User: How does a nanobody grip a site that mixes acidic side chains with small, mostly polar residues on exposed strands? The target is a DUF1493 family protein from Nevskiaceae, possibly just one domain of it.

Target sequence: MLKELKDSALSLAFKAFLNEKFKDYGEVLDCEFDTTANRLSLHALLRGESAPVSAAVERYKIKRDVAGAYIVLHELSSSREWLTRLLNALFAGKRYAVPAAVGALL

Starting nanobody: DVQLVESGGGVVQPGGSLRLSCVASGYTVSSGRMGWYRQAPGKEREKVAHIFPDGFTVYADSAKGRFTISRDESKNTVYLQMNSLRPEDTAAYYCRAMPLYQILAYWGQGTLVTVSS

This is the structural model for those sequences.
């Protein structure tokens, strides 16, 4: 599969997943996987907010075992300093199961 | 009908600087993600920098610290300031618009940057 098609498919699948799972918290307006750089970026409007916010996983790793694929997040950034600190405190260094559709493309 | 027109490319010596411009029509540059990509001869097109509607920027590792993406909403224009240019920065540079709520992205025709002595 061409890299551009793969990254587009991953981005669409992950955007759909986040919007379904986190619909009570806001809407993801834009999502991009960059599988060459192992980077993920998001642009979202949080519920109750008037302006969107952006965030990125500057580097991720994919791990696989018999149970499935996992993503490990190494460094996060965002358009707001408090959010950057929160995201790194909550998510950096931890691993997460990815949805089957996303895992199939990684 | 969306059009993106790049300019500002040229020939420059190593260590030099260039500023690329991308003027958009039919599309507001702050209404979605905008980006610069480049393609060197014989290589795949690669991301250089993105700017989000809220001003958040993301850079390729090769561009960090040397390149700056920005925009001027009054001119509906996106810029790429390229400093400390190296021969490996030689490429065609493309502007890309990635609208919210649409799958289809738009590309400019490109502007050539050549870094050589």
């Amino acid at each position: 599969m061409l890299k551009e098609l793969k990254d587009s498919a991953l981005s669409l699948a992950f955007k759909a997943f986040l919007n379904e799972k986190f619909k009570d918290y806001g809407e993801v307006l834009d999502c991009e996987f960059d599988t060459t750089a192992n980077r993920l970026s998001l642009h979202a409007l949080l519920r109750g907010e008037s302006a969107p916010v952006s965030a990125a996983v500057e580097r991720y790793k994919i791990k696989r075992d018999v149970a499935g694929a996992y993503i490990v997040l190494h460094e996060l950034s965002s358009s707001r300093e408090w959010l950057t600190r929160l995201l790194n405190a909550l998510f950096a260094g931890k691993r997460y199961a990815v949805p089957a559709a996303v895992g199939a493309l990684l | 009908d969306v059009q993106l027109v790049e300019s500002g490319g040229g020939v420059v010596q190593p260590g030099g600087s260039l500023r690329l411009s991308c003027v958009a029509s039919g599309y507001t540059v702050s209404s979605g993600r905008m980006g610069w990509y480049r393609q060197a001869p014989g290589k795949e097109r690669e991301k250089v920098a993105h700017i989000f509607p809220d001003g958040f920027t993301v850079y390729a590792d090769s561009a960090k610290g040397r390149f700056t993406i920005s925009r001027d909403e009054s001119k509906n224009t996106v810029y790429l300031q390229m400093n400390s240019l190296r021969p490996e920065d030689t490429a065609a540079y493309y502007c890309r618009a990635m609208p919210l709520y649409q799958i289809l992205a738009y590309w400019g025709q490109g502007t050539l940057v050549t870094v050589s002595s």

Advisor: It has to complement both charge and shape. The target's E27, D30, E32 and D34 offer salt bridges, while its H43, S54 to A56 and S77 to S79 offer surface for packing and hydrogen bonds. All structures and binding effects here are computed, not measured. Numbering runs sequentially along each chain, without an antibody scheme.

User: The first round is Y101R in the binder's CDR3, where the tyrosine rests against target L29. Any binding penalty?

Advisor: Yes, a penalty is predicted, and the variant has no reliable docked position. Losing the ring's contact with L29 may matter in this setting, but there are no new contacts to judge by.

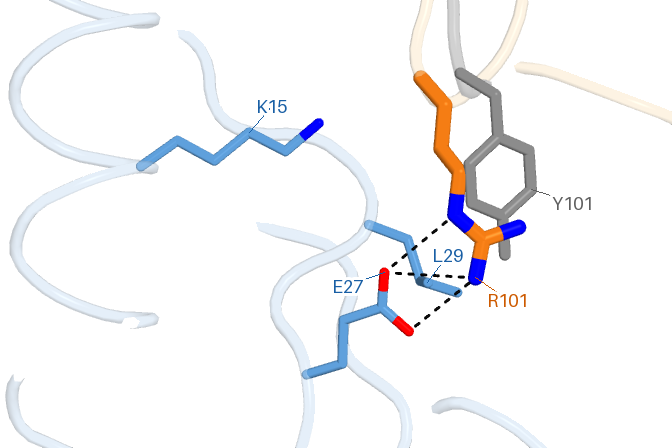
Y101R near target K15, E27 and L29, with the old side chain gray, the new one orange and target residues blue. Here and below, any dashes link polar atoms that lie close in one sampled model; some don't hold up in repeat predictions, and the text doesn't count them.

User: Binder H50, in CDR2, hydrogen-bonds to target E32. Would H50K hurt how the binder sticks?

Advisor: Yes, it's predicted to hurt badly, leaving no convincing complex. Lysine seems a natural partner for glutamate, but the binder's R33 and K47 already pair with E32, so another long cation may crowd them.

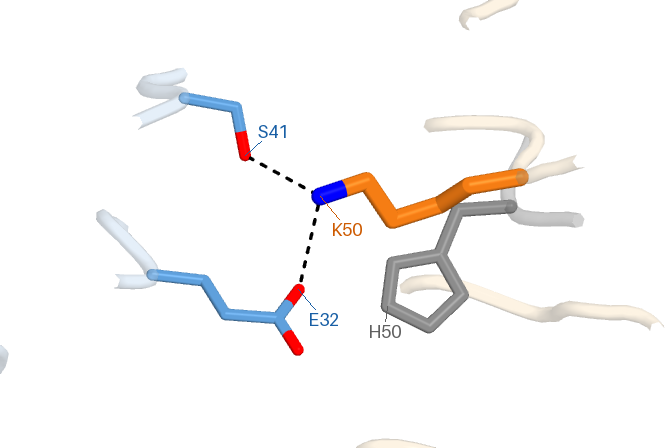
H50K beside target E32 and S41.

User: Binder Y59, in CDR2, hydrogen-bonds through its backbone to target R39, and Y101 touches target L29. If Y59G/Y101R were built, would it beat the starting design?

Advisor: Most likely, yes, and it becomes the best design so far. G59 keeps the backbone bond, and R101 forms a salt bridge with target E27. Binder K64 no longer sits near the like-charged target R39, though the salt bridges from binder K64 to target E58 and binder D61 to target R59 also go. Since Y101R alone does worse, the gain seems to need Y59G, either in its own right or in partnership with the arginine.

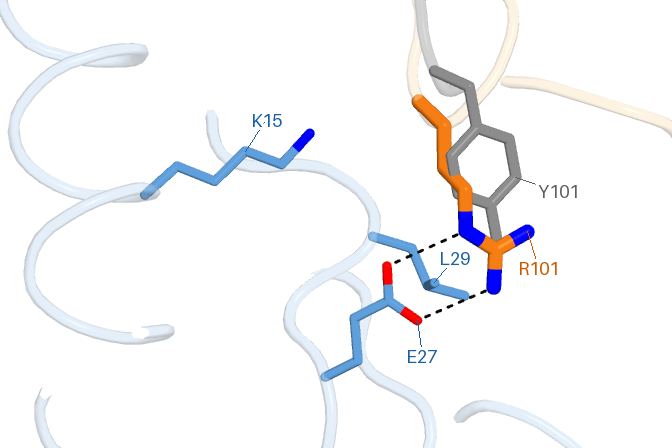
Y101R, one of the paired mutations, near target K15, E27 and L29.

User: Binder F56, in CDR2, lies across target S54 to A56 and S77 to S79. Is binding enhanced by F56P?

Advisor: No, predicted binding is greatly diminished, and the model cannot place the binder with confidence. Proline removes the broad ring and constrains the backbone, either of which could undo the fit.

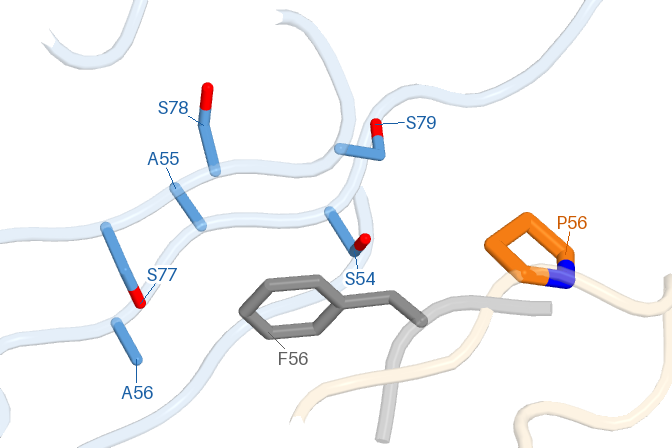
F56P against target S54 to A56 and S77 to S79.

User: Is binding lower or higher after F56I, which replaces that same ring with a branched hydrocarbon?

Advisor: Much lower in the prediction, again without a dependable pose. Hydrophobicity alone seems insufficient, perhaps because a flat ring covers these small residues in a way isoleucine cannot.

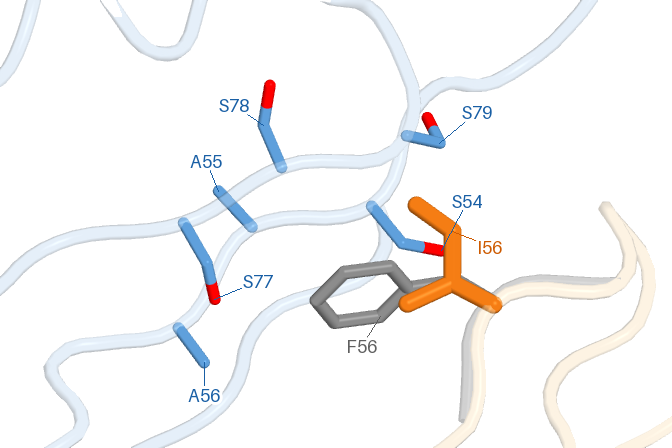
F56I laid onto the earlier design's pose, by target S54 to A56 and S77 to S79.

User: Binder A105, in CDR3, has no lasting contact with the target. How does A105P change affinity?

Advisor: It probably raises it, and this is now the best design so far. Proline makes no lasting contact either, so the contacts don't explain the gain. It may stiffen the loop in a useful shape.

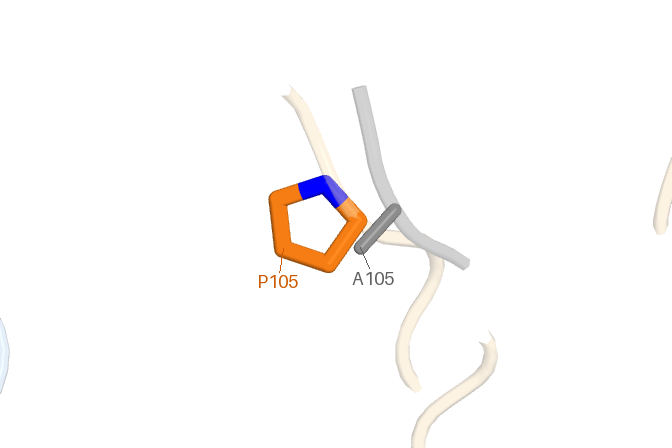
A105P, with no target residue close enough to be drawn.

User: Binder R101 now has its salt bridge to target E27 and a backbone-to-backbone hydrogen bond with target L29. Any penalty from R101E?

Advisor: None predicted, and no bonus either, so arginine stays. The glutamate sits near the like-charged E27, yet the design fares about the same. That suggests the salt bridge contributes little overall.

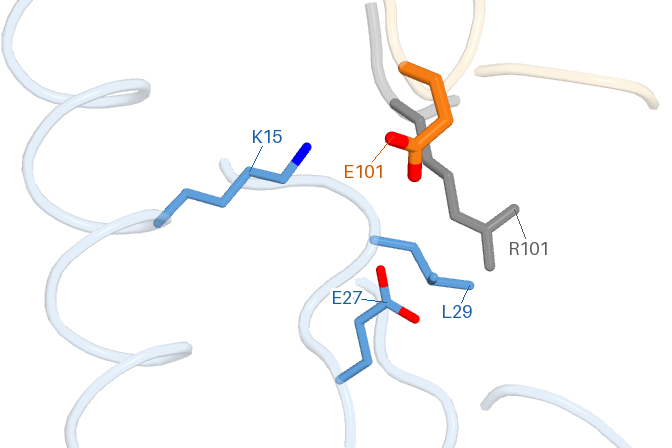
R101E near target K15, E27 and L29.

User: Would F56N hurt, putting an amide where the binder's ring covers the target's serines and alanines?

Advisor: Yes, it's predicted to hurt severely, and no trustworthy arrangement emerges. Asparagine could in principle hydrogen-bond to serines, but that apparently cannot replace the ring's coverage.

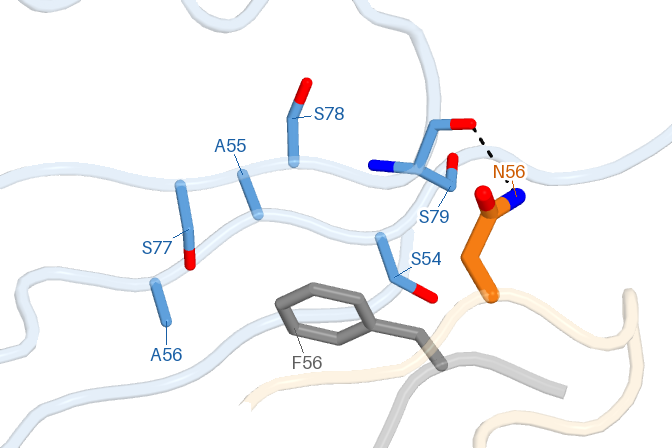
F56N against target S54 to A56 and S77 to S79.

User: Binder F52, in CDR2, touches target D30, S41, L42, H43 and S54. Would F52L beat the best design so far?

Advisor: Most likely, yes, and it is carried forward. Leucine keeps only the contacts with H43 and S54, but binder R33 now lies against target D30 and hydrogen-bonds to the side chain and backbone of target S41. The smaller residue seems to make room for the arginine to settle in.

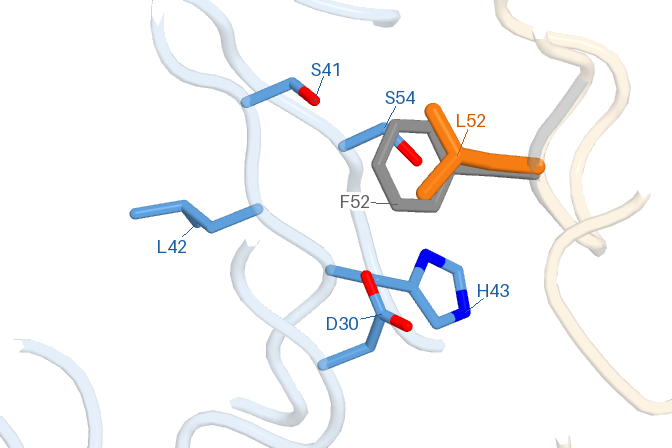
F52L among target D30, S41, L42, H43 and S54.

User: Binder F56 still covers its serine and alanine patch, while R101 engages target E27 and L29. Is binding enhanced by F56G/R101V?

Advisor: No, it is expected to be sharply diminished, with no well-defined complex. Neither mutation is isolated here. Losing the ring is the likelier cause, since the other replacements of F56 also fare badly and position 101 tolerates a charge reversal.

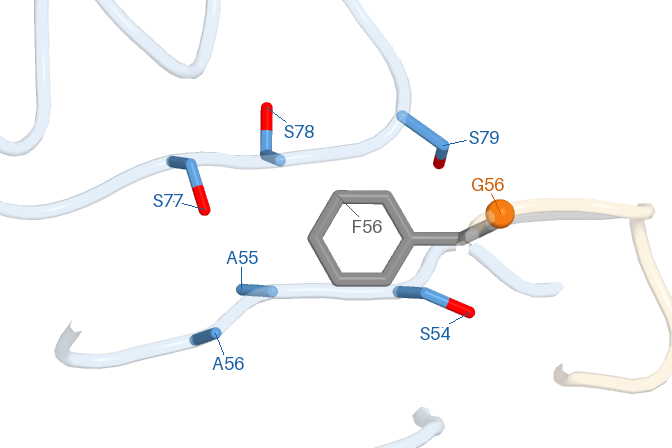
F56G, one of the paired mutations, laid onto the earlier design's pose by target S54 to A56 and S77 to S79.

User: Binder D54, in CDR2, sits against target H43 and hydrogen-bonds to target S79 and to both the side chain and backbone of target S54. Is binding lower or higher after D54Q?

Advisor: Far lower, by prediction, and the binder's placement becomes uncertain. Glutamine is longer and neutral, so it probably cannot reproduce the close bonding of the short carboxylate.

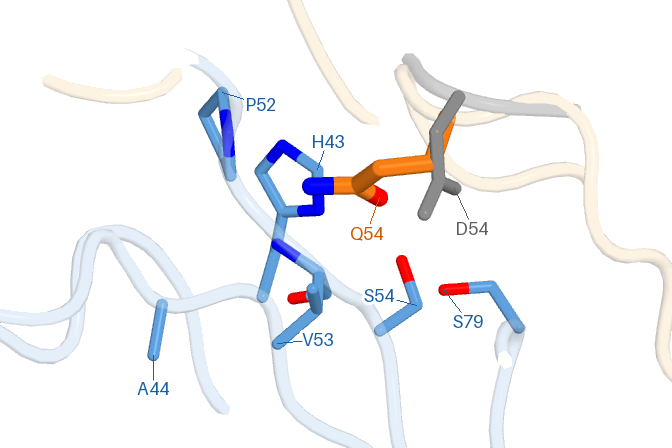
D54Q laid onto the earlier design's pose, near target H43, P52, V53, S54 and S79.

User: Binder L100, in CDR3, nestles against target L29 and H43. How does L100Y change affinity?

Advisor: It probably lowers it. Tyrosine keeps both contacts and adds a hydrogen bond to H43, but neighboring binder R101 loses its backbone bond and packing with L29. The larger ring may shift the loop, costing more than the new bond returns.

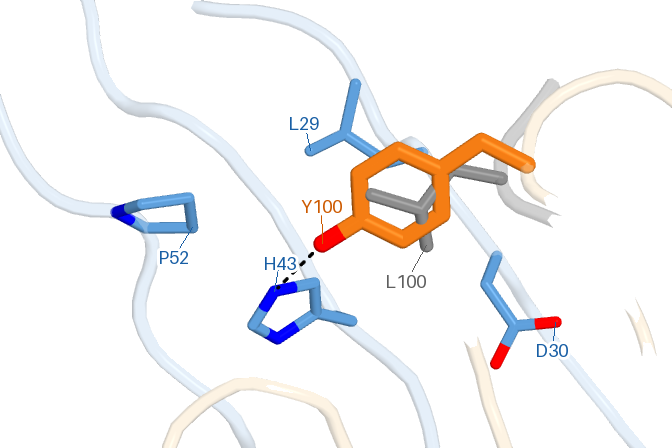
L100Y near target L29, D30, H43 and P52.

User: Binder M98, in CDR3, only grazes target D30 and E32. Any penalty from M98K?

Advisor: No predicted penalty, and no bonus, so methionine stays. Lysine forms salt bridges with both acids, while binder V58 loses contact with target S41. Binder R33 already pairs with those acids, so the extra charge may merely repay the cost of shedding its water.

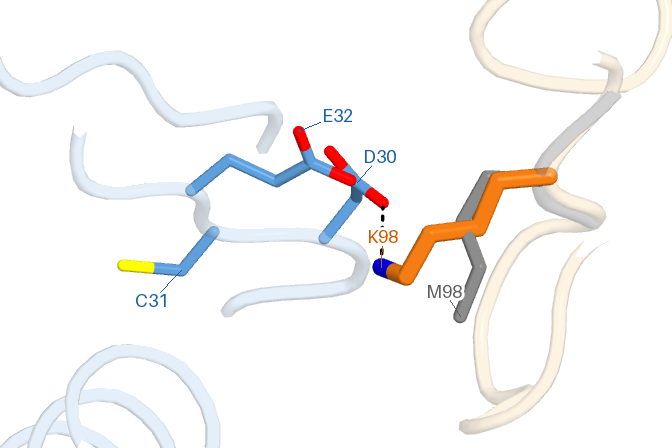
M98K beside target D30, C31 and E32.

User: Binder L52 touches target H43 and S54, and M98 brushes target D30 and E32. Would L52F/M98I hurt?

Advisor: Yes, it's predicted to hurt a great deal. The ring regains target D30 and S41, while I98 makes no lasting contact. Binder H50 gains a hydrogen bond to target E32 and binder K47 packs against that acid, but binder R33 loses its bonds to S41 and its packing on D30. This fits the idea that F52 crowds R33, although M98I may share the blame.

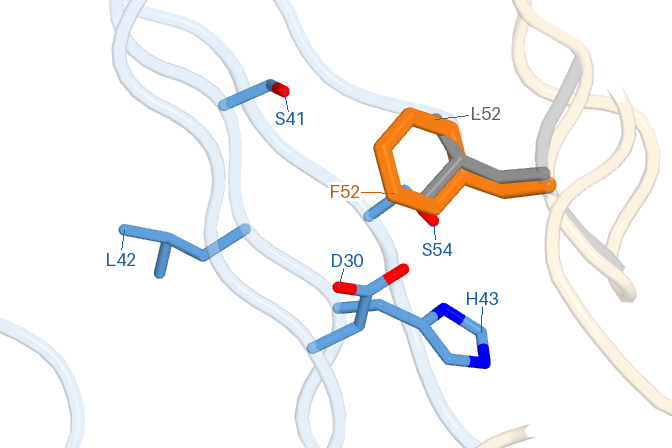
L52F, one of the paired mutations, among target D30, S41, L42, H43 and S54.

User: Binder I103, in CDR3, leans on target L12. If I103K were built, would it beat the best design so far?

Advisor: Probably not; they are predicted to be even, and isoleucine stays. Lysine still touches L12, plausibly through its hydrocarbon stem, while binder V58 loses contact with target S41.

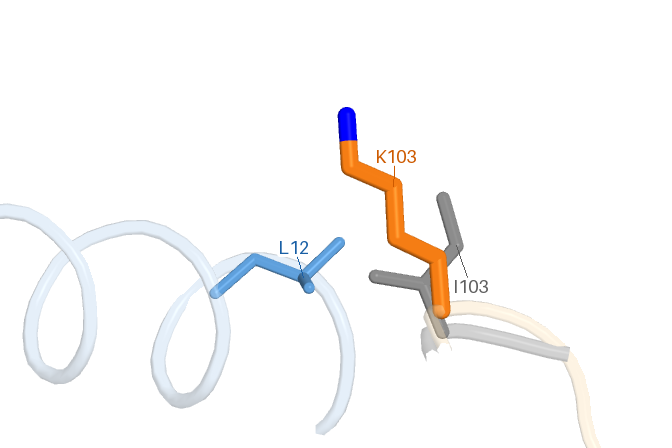
I103K next to target L12.

User: Binder R33, in CDR1, packs against and forms salt bridges with target D30 and E32, and it hydrogen-bonds to target S41. Is binding enhanced by R33Y?

Advisor: No, computed binding is heavily diminished, and no credible pose remains. Tyrosine has neither the charge nor the spread of hydrogen-bond donors that probably lets arginine tie these residues together.

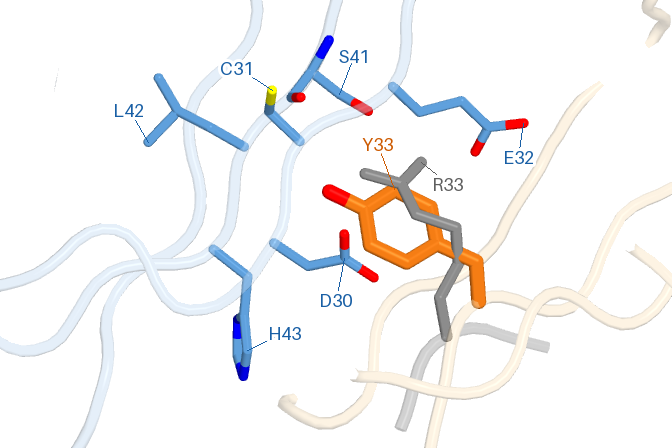
R33Y near target D30, E32, S41 and H43.

User: Which design comes out best overall?

Advisor: The one carrying F52L/Y59G/Y101R/A105P. It is predicted to bind far better than the start, with a confidently modelled interface.

Final sequence: DVQLVESGGGVVQPGGSLRLSCVASGYTVSSGRMGWYRQAPGKEREKVAHILPDGFTVGADSAKGRFTISRDESKNTVYLQMNSLRPEDTAAYYCRAMPLRQILPYWGQGTLVTVSS

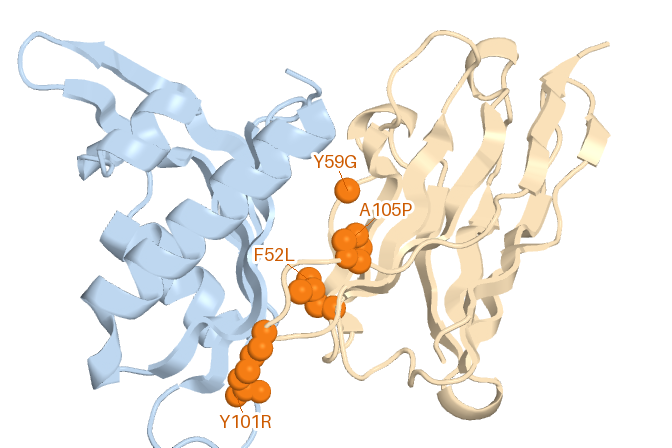
The whole final complex, with the target pale blue, the binder pale orange and the side chains that differ from the start as orange spheres.

User: So what does this target want from a binder?

Advisor: The predictions favor an arginine at binder position 33 to engage target D30, E32 and S41, a phenylalanine at 56 across the serine and alanine patch, and a short aspartate at 54 bonding to target S54 and S79. Leucine suits both 52 and 100, where rings appear to disturb their neighbors' contacts. Glycine at 59, in the company of R101, and proline at 105 are also favored, for less clear reasons. Binder R45, K47 and R96 add salt bridges to target E4 and E32, though their importance is untested.

Positions 98, 101 and 103 each tolerate a change of charge in the improved designs, without gaining from it. The predictions argue against replacing R33, D54 or F56, putting lysine at 50, or adding bulk at 52 or 100. On this acidic surface, a new salt bridge or hydrogen bond seems to matter less than leaving the main contacts room to form.